The target is a WH1 domain-containing protein from Macrostomum lignano, possibly just one domain of it.

Target sequence: LWAEVFTASDNDEAWRRLSDDVVPLNITADHGRCGLLLRLEAKDNRRSEPVLLADVDQRATRMFQATDCFVYWKDEERKCNYGLNFAATGDAEKFMDCFA

Starting minibinder sequence: MREEEIRRLLEVDFEEFRRNFNEYVRVSLALIRELGSEEQVRRVERALRAVEEARASPGGDREEYVALEFGHYLRIRFQLREILRRLERERRRQ

The predicted pose of the binder on its target:
Amino acid sequence: LWAEVFTASDNDEAWRRLSDDVVPLNITADHGRCGLLLRLEAKDNRRSEPVLLADVDQRATRMFQATDCFVYWKDEERKCNYGLNFAATGDAEKFMDCFA
Amino acid sequence: MREEEIRRLLEVDFEEFRRNFNEYVRVSLALIRELGSEEQVRRVERALRAVEEARASPGGDREEYVALEFGHYLRIRFQLREILRRLERERRRQ
Repeated sequence: LWAEVFTASDNDEAWRRLSDDVVPLNITADHGRCGLLLRLEAKDNRRSEPVLLADVDQRATRMFQATDCFVYWKDEERKCNYGLNFAATGDAEKFMDCFA
Repeated sequence: MREEEIRRLLEVDFEEFRRNFNEYVRVSLALIRELGSEEQVRRVERALRAVEEARASPGGDREEYVALEFGHYLRIRFQLREILRRLERERRRQ
């Protein structure tokens, strides 16, 4: 999956870019204490740190699809929203299926 | 020149888009109808309808509404970038 990565702080209506362009998004299972966590990693090869690195509870996190390519969710720990704008048709649905 | 107009639209940030929503959408859709495909137009129109429906329902979540506006902005930019890249390729072959 390839997506542009964005964020907006809680109570802030200003979405801002975290990635310069589309970056590869990797989703892997990470076995947490009490269930299945999915690790979301978006990393530009030219940078030392990922643009996004988050462990998301598959069942507790609500994912919202605003358009056919834009998906967002709230990160309660960081008190912000993250958004992904997928490059290819259908990739947003594939992403959403991980959290059905 | 259409390429130049598209480049100017792509320089608009989200805050400016929100301030000038109706005019930006009108100009962008006109260009996409002229230069793009029917599918590109339908995708932008679908996103527009979602924003319009949310505006008609004042009891909705503010964060959800802003995310819809942002998604619409990104959809328009995606279509304009695709059109611009095609025009640039055609110009280089000419």

All structures and outcomes here were computed, and none was measured in an experiment.

The first variant, Val66Ser/His72Leu, left predicted binding about the same. Both positions lie on the binder's fourth helix. Val66 had rested against Glu13 in a target loop, and serine kept that contact while hydrogen bonding to the Glu13 backbone and the target's Trp15. Position 72 only grazed the target's Thr67 before and after. Elsewhere, binder Ala67 reached Trp15, while binder Arg81 lost its salt bridge to the target's Glu4, so gains and losses may have cancelled. The starting sequence remained the best design so far.

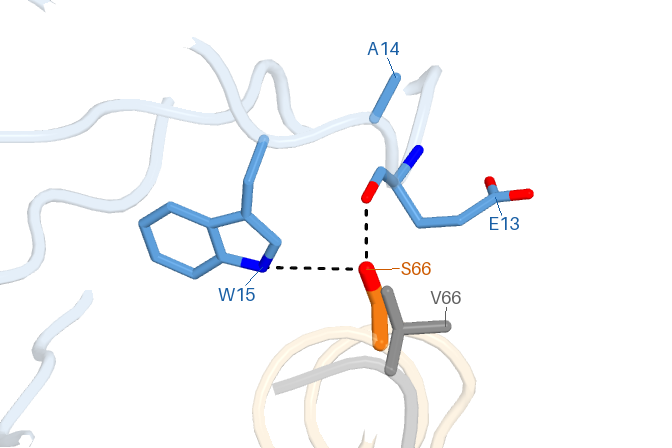
Val66Ser beside target Glu13, Ala14 and Trp15, with the old side chain in gray, the new one in orange and target residues in blue. The close-ups each come from a single predicted structure, whose polar contacts are dashed; the description keeps to bonds found in a majority of the models.

With Leu74Gln/Arg75Tyr, predicted binding was far weaker, and the binder could not be placed reliably. Leu74 had sat against Phe6, Phe70 and Asn85 on the target's strands, while Arg75 had formed a salt bridge with target Asp68 and touched Cys69. A polar amide is probably a poor partner for those aromatic rings, but the salt bridge was removed too, so the blame could not be divided.

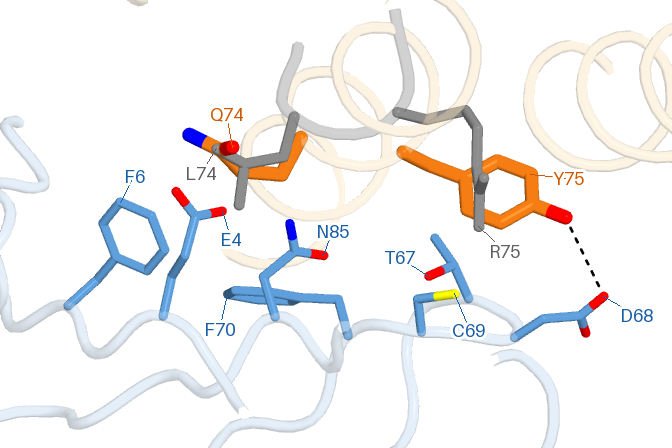
Leu74Gln/Arg75Tyr with target Phe6, Asp68, Cys69, Phe70 and Asn85.

Val66Ser on its own ranked far lower than the starting design and gave no dependable binding mode. Valine's nonpolar contact with the target's Glu13 may matter, and serine is also a fairly poor helix former. Evidently His72Leu had compensated in the first variant, although its marginal contact with the target did not explain how.

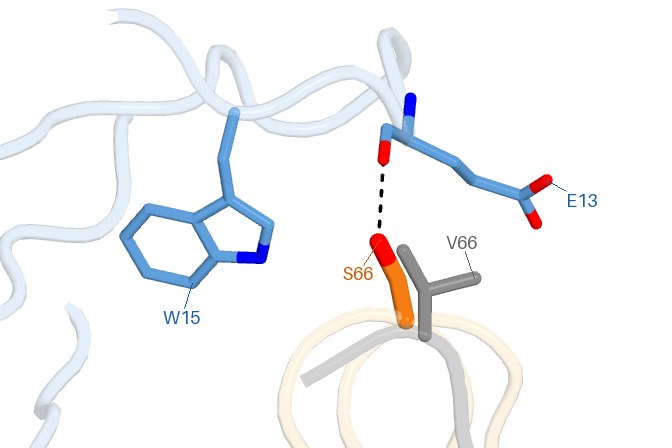
Val66Ser near target Glu13 and Trp15.

Phe70Ile/Gly71Phe greatly reduced predicted binding and left the complex uncertain. The binder's Phe70 had nestled among the target's Phe6, Trp15 and Phe70, with Gly71 just brushing target Thr67 and Phe70. Isoleucine, which branches close to the backbone, may have fitted that aromatic cluster badly, or a ring at 71 may have held the helix away from the surface.

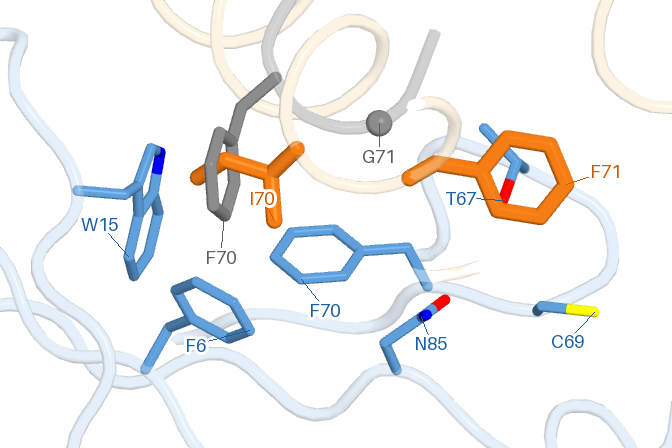
Phe70Ile/Gly71Phe with target Phe6, Trp15, Thr67 and Phe70.

Predicted affinity was essentially unchanged by Arg75Ile. The salt bridge to target Asp68 and the contact with Cys69 both disappeared, and isoleucine found no lasting partner. This suggested that the ion pair was worth little, as is common when water competes for both charges. The mutation was not kept.

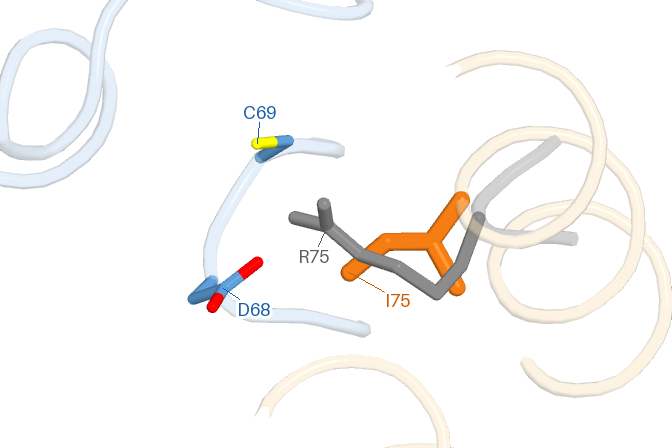
Arg75Ile next to target Asp68 and Cys69.

The Val66Leu variant was predicted to bind more weakly than the starting design. Leucine lay against the target's Glu13 just as valine had, so the contacts offered no clear explanation. Valine's compact shape may simply suit this loop better than a longer side chain.

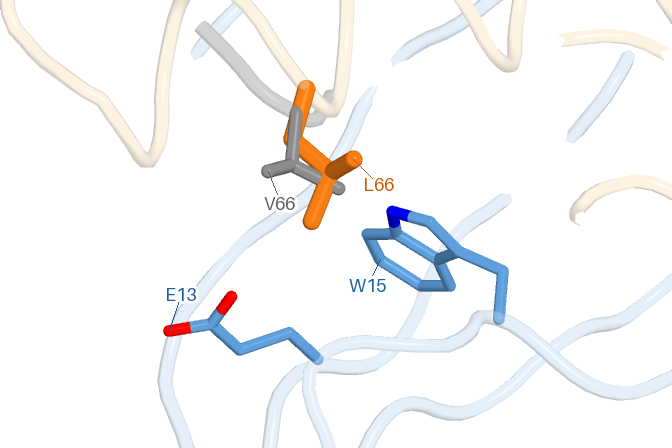
Val66Leu alongside target Glu13 and Trp15.

For Val66Gly/Ala67Val, predicted affinity was much lower, with no trustworthy placement of the binder. Glycine removed the side chain that had met target Glu13, and it tends to loosen helices. Valine added bulk where Ala67 had fitted against the target's Tyr72. Either mutation could have been responsible.

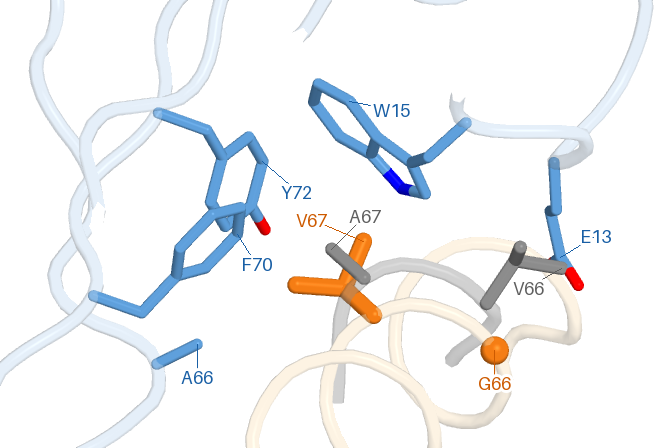
Val66Gly/Ala67Val with target Glu13, Trp15, Phe70 and Tyr72.

Ala67Arg also ranked far lower, and the model could not settle on a bound arrangement. Here the loss belonged to position 67 alone. Alanine's methyl group had been enough to reach the target's Tyr72, which suggests a close approach with little room for a long, charged side chain.

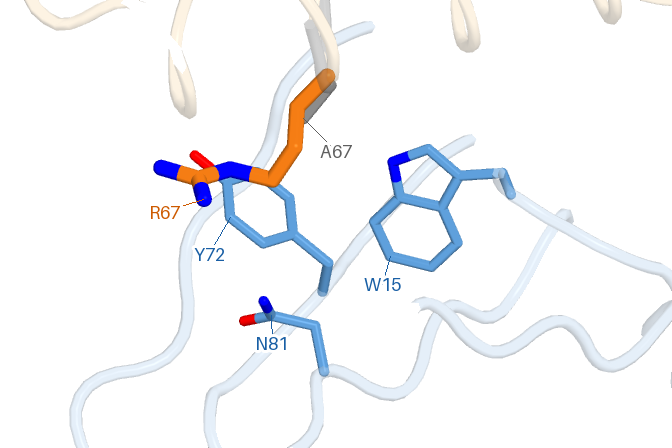
Ala67Arg, laid onto the earlier design's pose, with target Trp15, Tyr72 and Asn81.

Arg75Met improved predicted binding and became the best design so far. Like isoleucine, methionine gave up the salt bridge to target Asp68, but it kept the contact with Cys69. A flexible, unbranched side chain could plausibly reach that loop residue without the cost of drawing a charge partly out of water, and methionine also sits well in a helix. The following variants were built on this sequence.

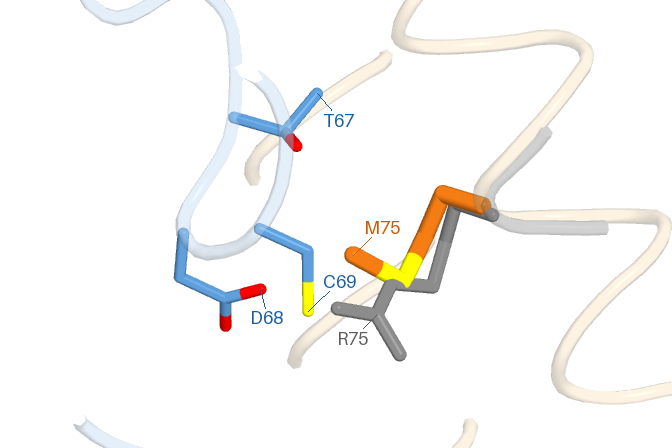
Arg75Met beside target Thr67, Asp68 and Cys69.

Adding Ala67Val/Phe70Leu made predicted binding far weaker. Valine touched the target's Trp15 and Phe70 as well as Tyr72, while leucine kept Trp15 and Phe70 but lost target Phe6. Farther off, binder Arg43 hydrogen bonded to target Thr89, and binder Phe78 closed in on target Ala87. The added contacts did not mean a better fit: valine may have crowded the aromatic rings, or the loss of Phe6 may have been costly.

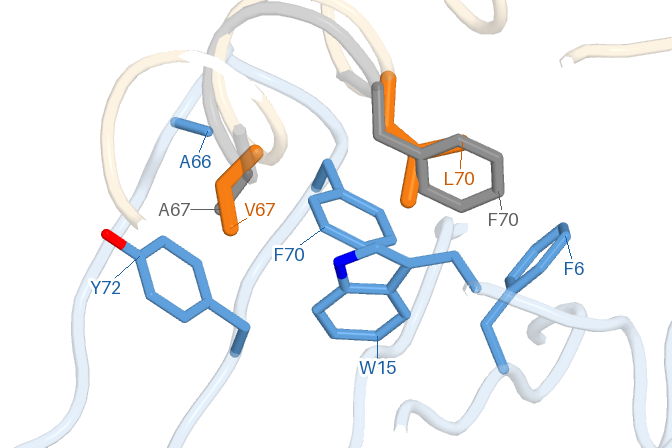
Ala67Val/Phe70Leu among target Phe6, Trp15, Phe70 and Tyr72.

Leu74Gly brought a large drop in predicted affinity. Leucine's packing against the target's Phe6, Phe70 and Asn85 gave way to a hydrogen bond from the glycine backbone to Asn85. Binder Arg77 gained a salt bridge with target Glu4, and binder Phe78 leaned on target Ala87, but these apparently could not make up for an uncovered hydrophobic patch and a more flexible helix.

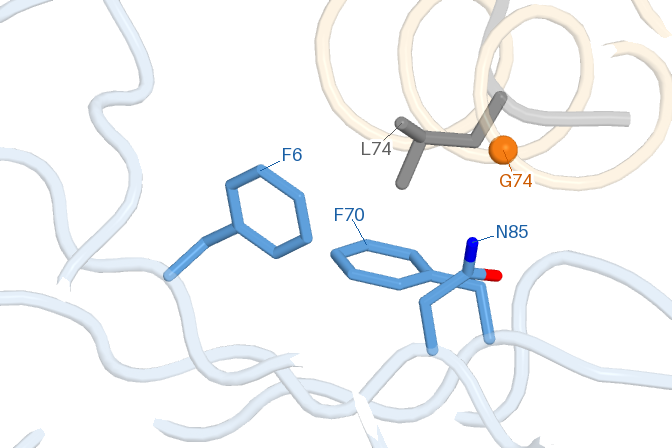
Leu74Gly with target Phe6, Phe70 and Asn85.

The more conservative Leu74Ile ranked lower than the best design so far, though less severely. Isoleucine still met the target's Phe6 and Asn85 but missed its Phe70. Binder Arg81 and Arg85 formed salt bridges with target Asp21, while binder Arg62 stopped packing against target Glu13. Since leucine and isoleucine are the same size, the position of the branch probably mattered, and new ion pairs again failed to compensate.

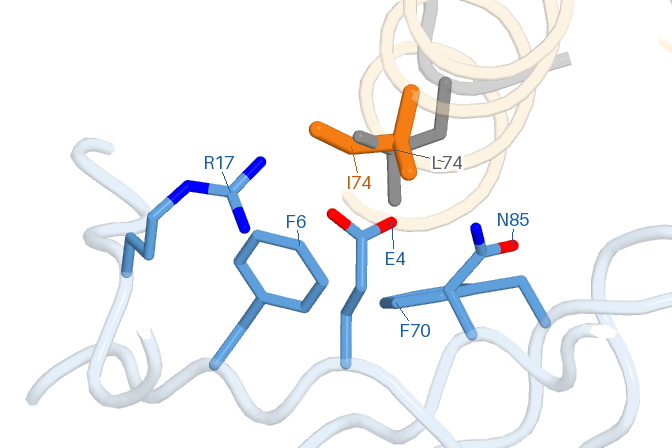
Leu74Ile near target Phe6, Phe70 and Asn85.

Glu63Asp/Leu68Tyr made no real difference to predicted binding and was not carried forward. The shorter aspartate lost the salt bridge to the target's Lys74 while staying close to the like-charged Asp10. Tyrosine kept leucine's contact with target Ala66 and extended to Tyr72, and binder Ala67 picked up target Trp15. The extra packing may have offset the lost ion pair, or neither may have mattered much.

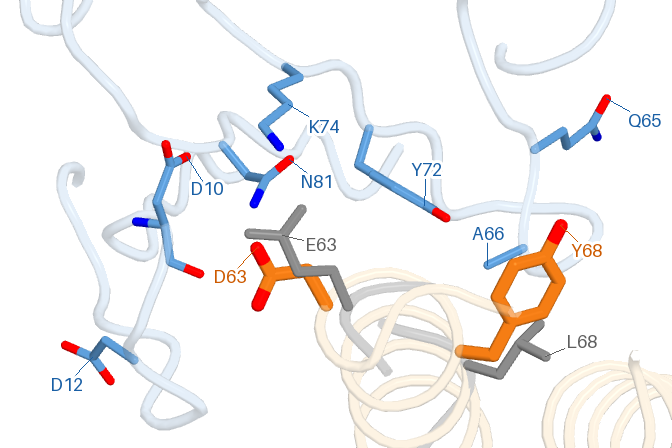
Glu63Asp/Leu68Tyr with target Asp10, Ala66, Tyr72 and Lys74.

With Leu74Phe, the binder was predicted to bind much more weakly, and its position on the target was unresolved. A rigid ring was probably too large for the space leucine had filled against target Phe6, Phe70 and Asn85. Taken with glycine and isoleucine, this suggested that the site selects for shape as well as hydrophobicity.

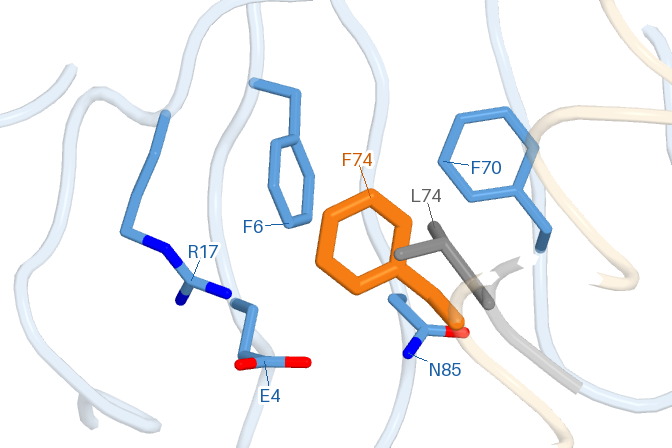
Leu74Phe beside target Phe6, Phe70 and Asn85.

Arg62Asn/Gly71Phe ranked far lower and yielded no reliable complex. Arg62 had both lain against the target's Glu13 and paired with its charge, which a short, neutral asparagine would be unlikely to reproduce. Gly71Phe again put a ring where glycine had skimmed target Thr67 and Phe70. Both variants containing it fared badly, which hinted at crowding, but it was never tested alone.

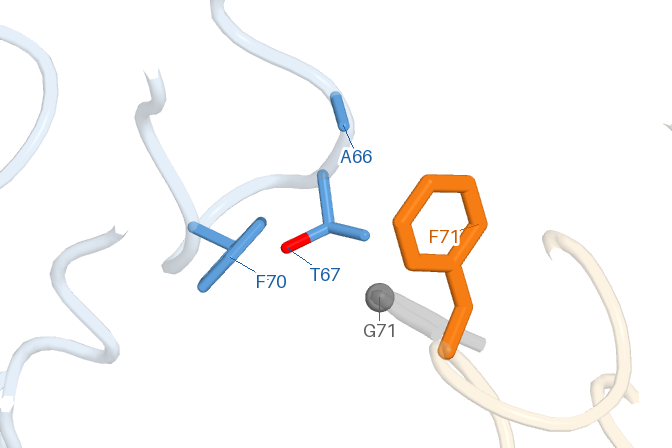
Gly71Phe with target Ala66, Thr67 and Phe70.

Phe70Leu by itself left predicted affinity about level and was not adopted. Leucine lost the target's Phe6 but held on to its Trp15 and Phe70, so an aromatic ring did not appear essential here. The large loss with Ala67Val/Phe70Leu therefore pointed to the valine, either alone or in combination with leucine.

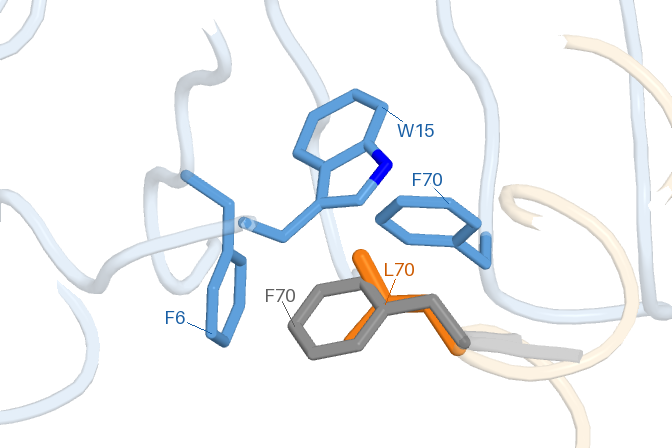
Phe70Leu against target Phe6, Trp15 and Phe70.

Predicted binding was stronger with Phe70Met/Phe78Arg, and both mutations were kept. Methionine retained the contacts with target Phe6, Trp15 and Phe70, consistent with a flexible, sulfur-containing chain settling among aromatic rings. Phe78 had only skirted the target's Ala87, whereas arginine lay against Cys69 and hydrogen bonded to the backbone of target Phe86 and Ala87, a natural role for a guanidinium group near exposed carbonyls. On the binder's second helix, Glu15 gained a contact with target Ala14, and Arg18 a hydrogen bond to the target's Glu13 backbone. Neither mutation was isolated on this sequence, so the credit belonged to the pair.

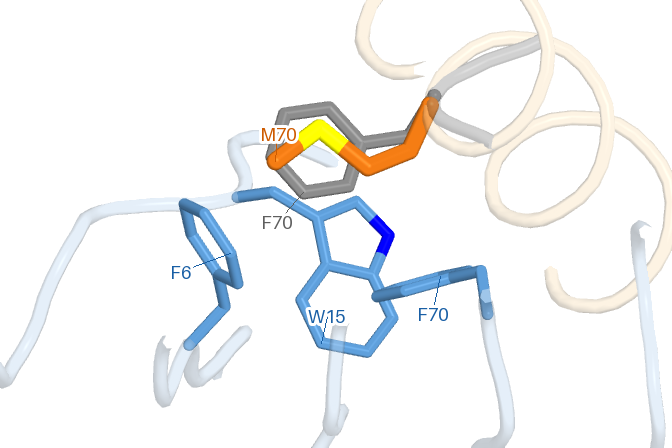
Phe70Met among target Phe6, Trp15 and Phe70.

The best design overall carried Phe70Met/Arg75Met/Phe78Arg. It ranked far higher than the starting design, and its interface was predicted with confidence.

Final sequence: MREEEIRRLLEVDFEEFRRNFNEYVRVSLALIRELGSEEQVRRVERALRAVEEARASPGGDREEYVALEMGHYLMIRRQLREILRRLERERRRQ

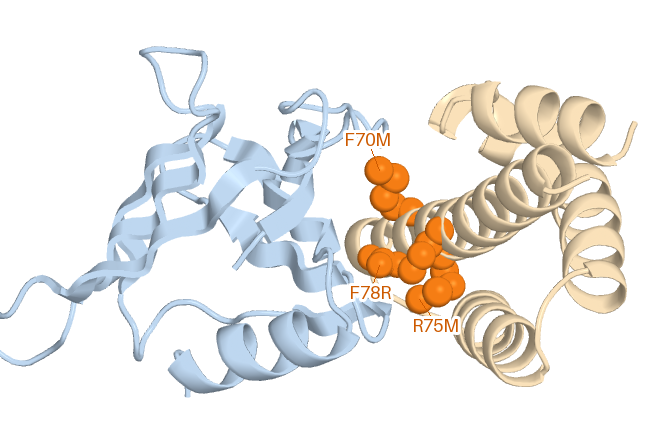
The whole final complex, with the target in pale blue, the binder in pale orange and side chains that differ from the start as orange spheres.

For this target, the predictions favored a helix laying well-fitted nonpolar side chains across the aromatic patch of Phe6, Trp15, Phe70 and Tyr72. Binder position 74 needed leucine, with glycine, isoleucine and phenylalanine all predicted to bind more weakly. Position 70 accepted phenylalanine, leucine or methionine. Alanine was preferred at 67, and glycine was the safer choice at 71, though that evidence came only from double mutations. Valine was the most dependable residue at 66, where serine was tolerated only alongside His72Leu.

Around that core, the predictions favored methionine at binder position 75 and, together with Met70, an arginine at 78 that could reach the target backbone at Phe86 and Ala87. The best design also kept salt bridges from binder Arg18 and Arg62 to target Glu13, Arg43 to target Asp68, Glu63 to target Lys74, and Arg81 to target Glu4, although none was tested in isolation. The changes to avoid, by these predictions, were extra bulk at 66, 67 and probably 71, any change of size or shape at 74, and trading close hydrophobic packing for more salt bridges at the edge.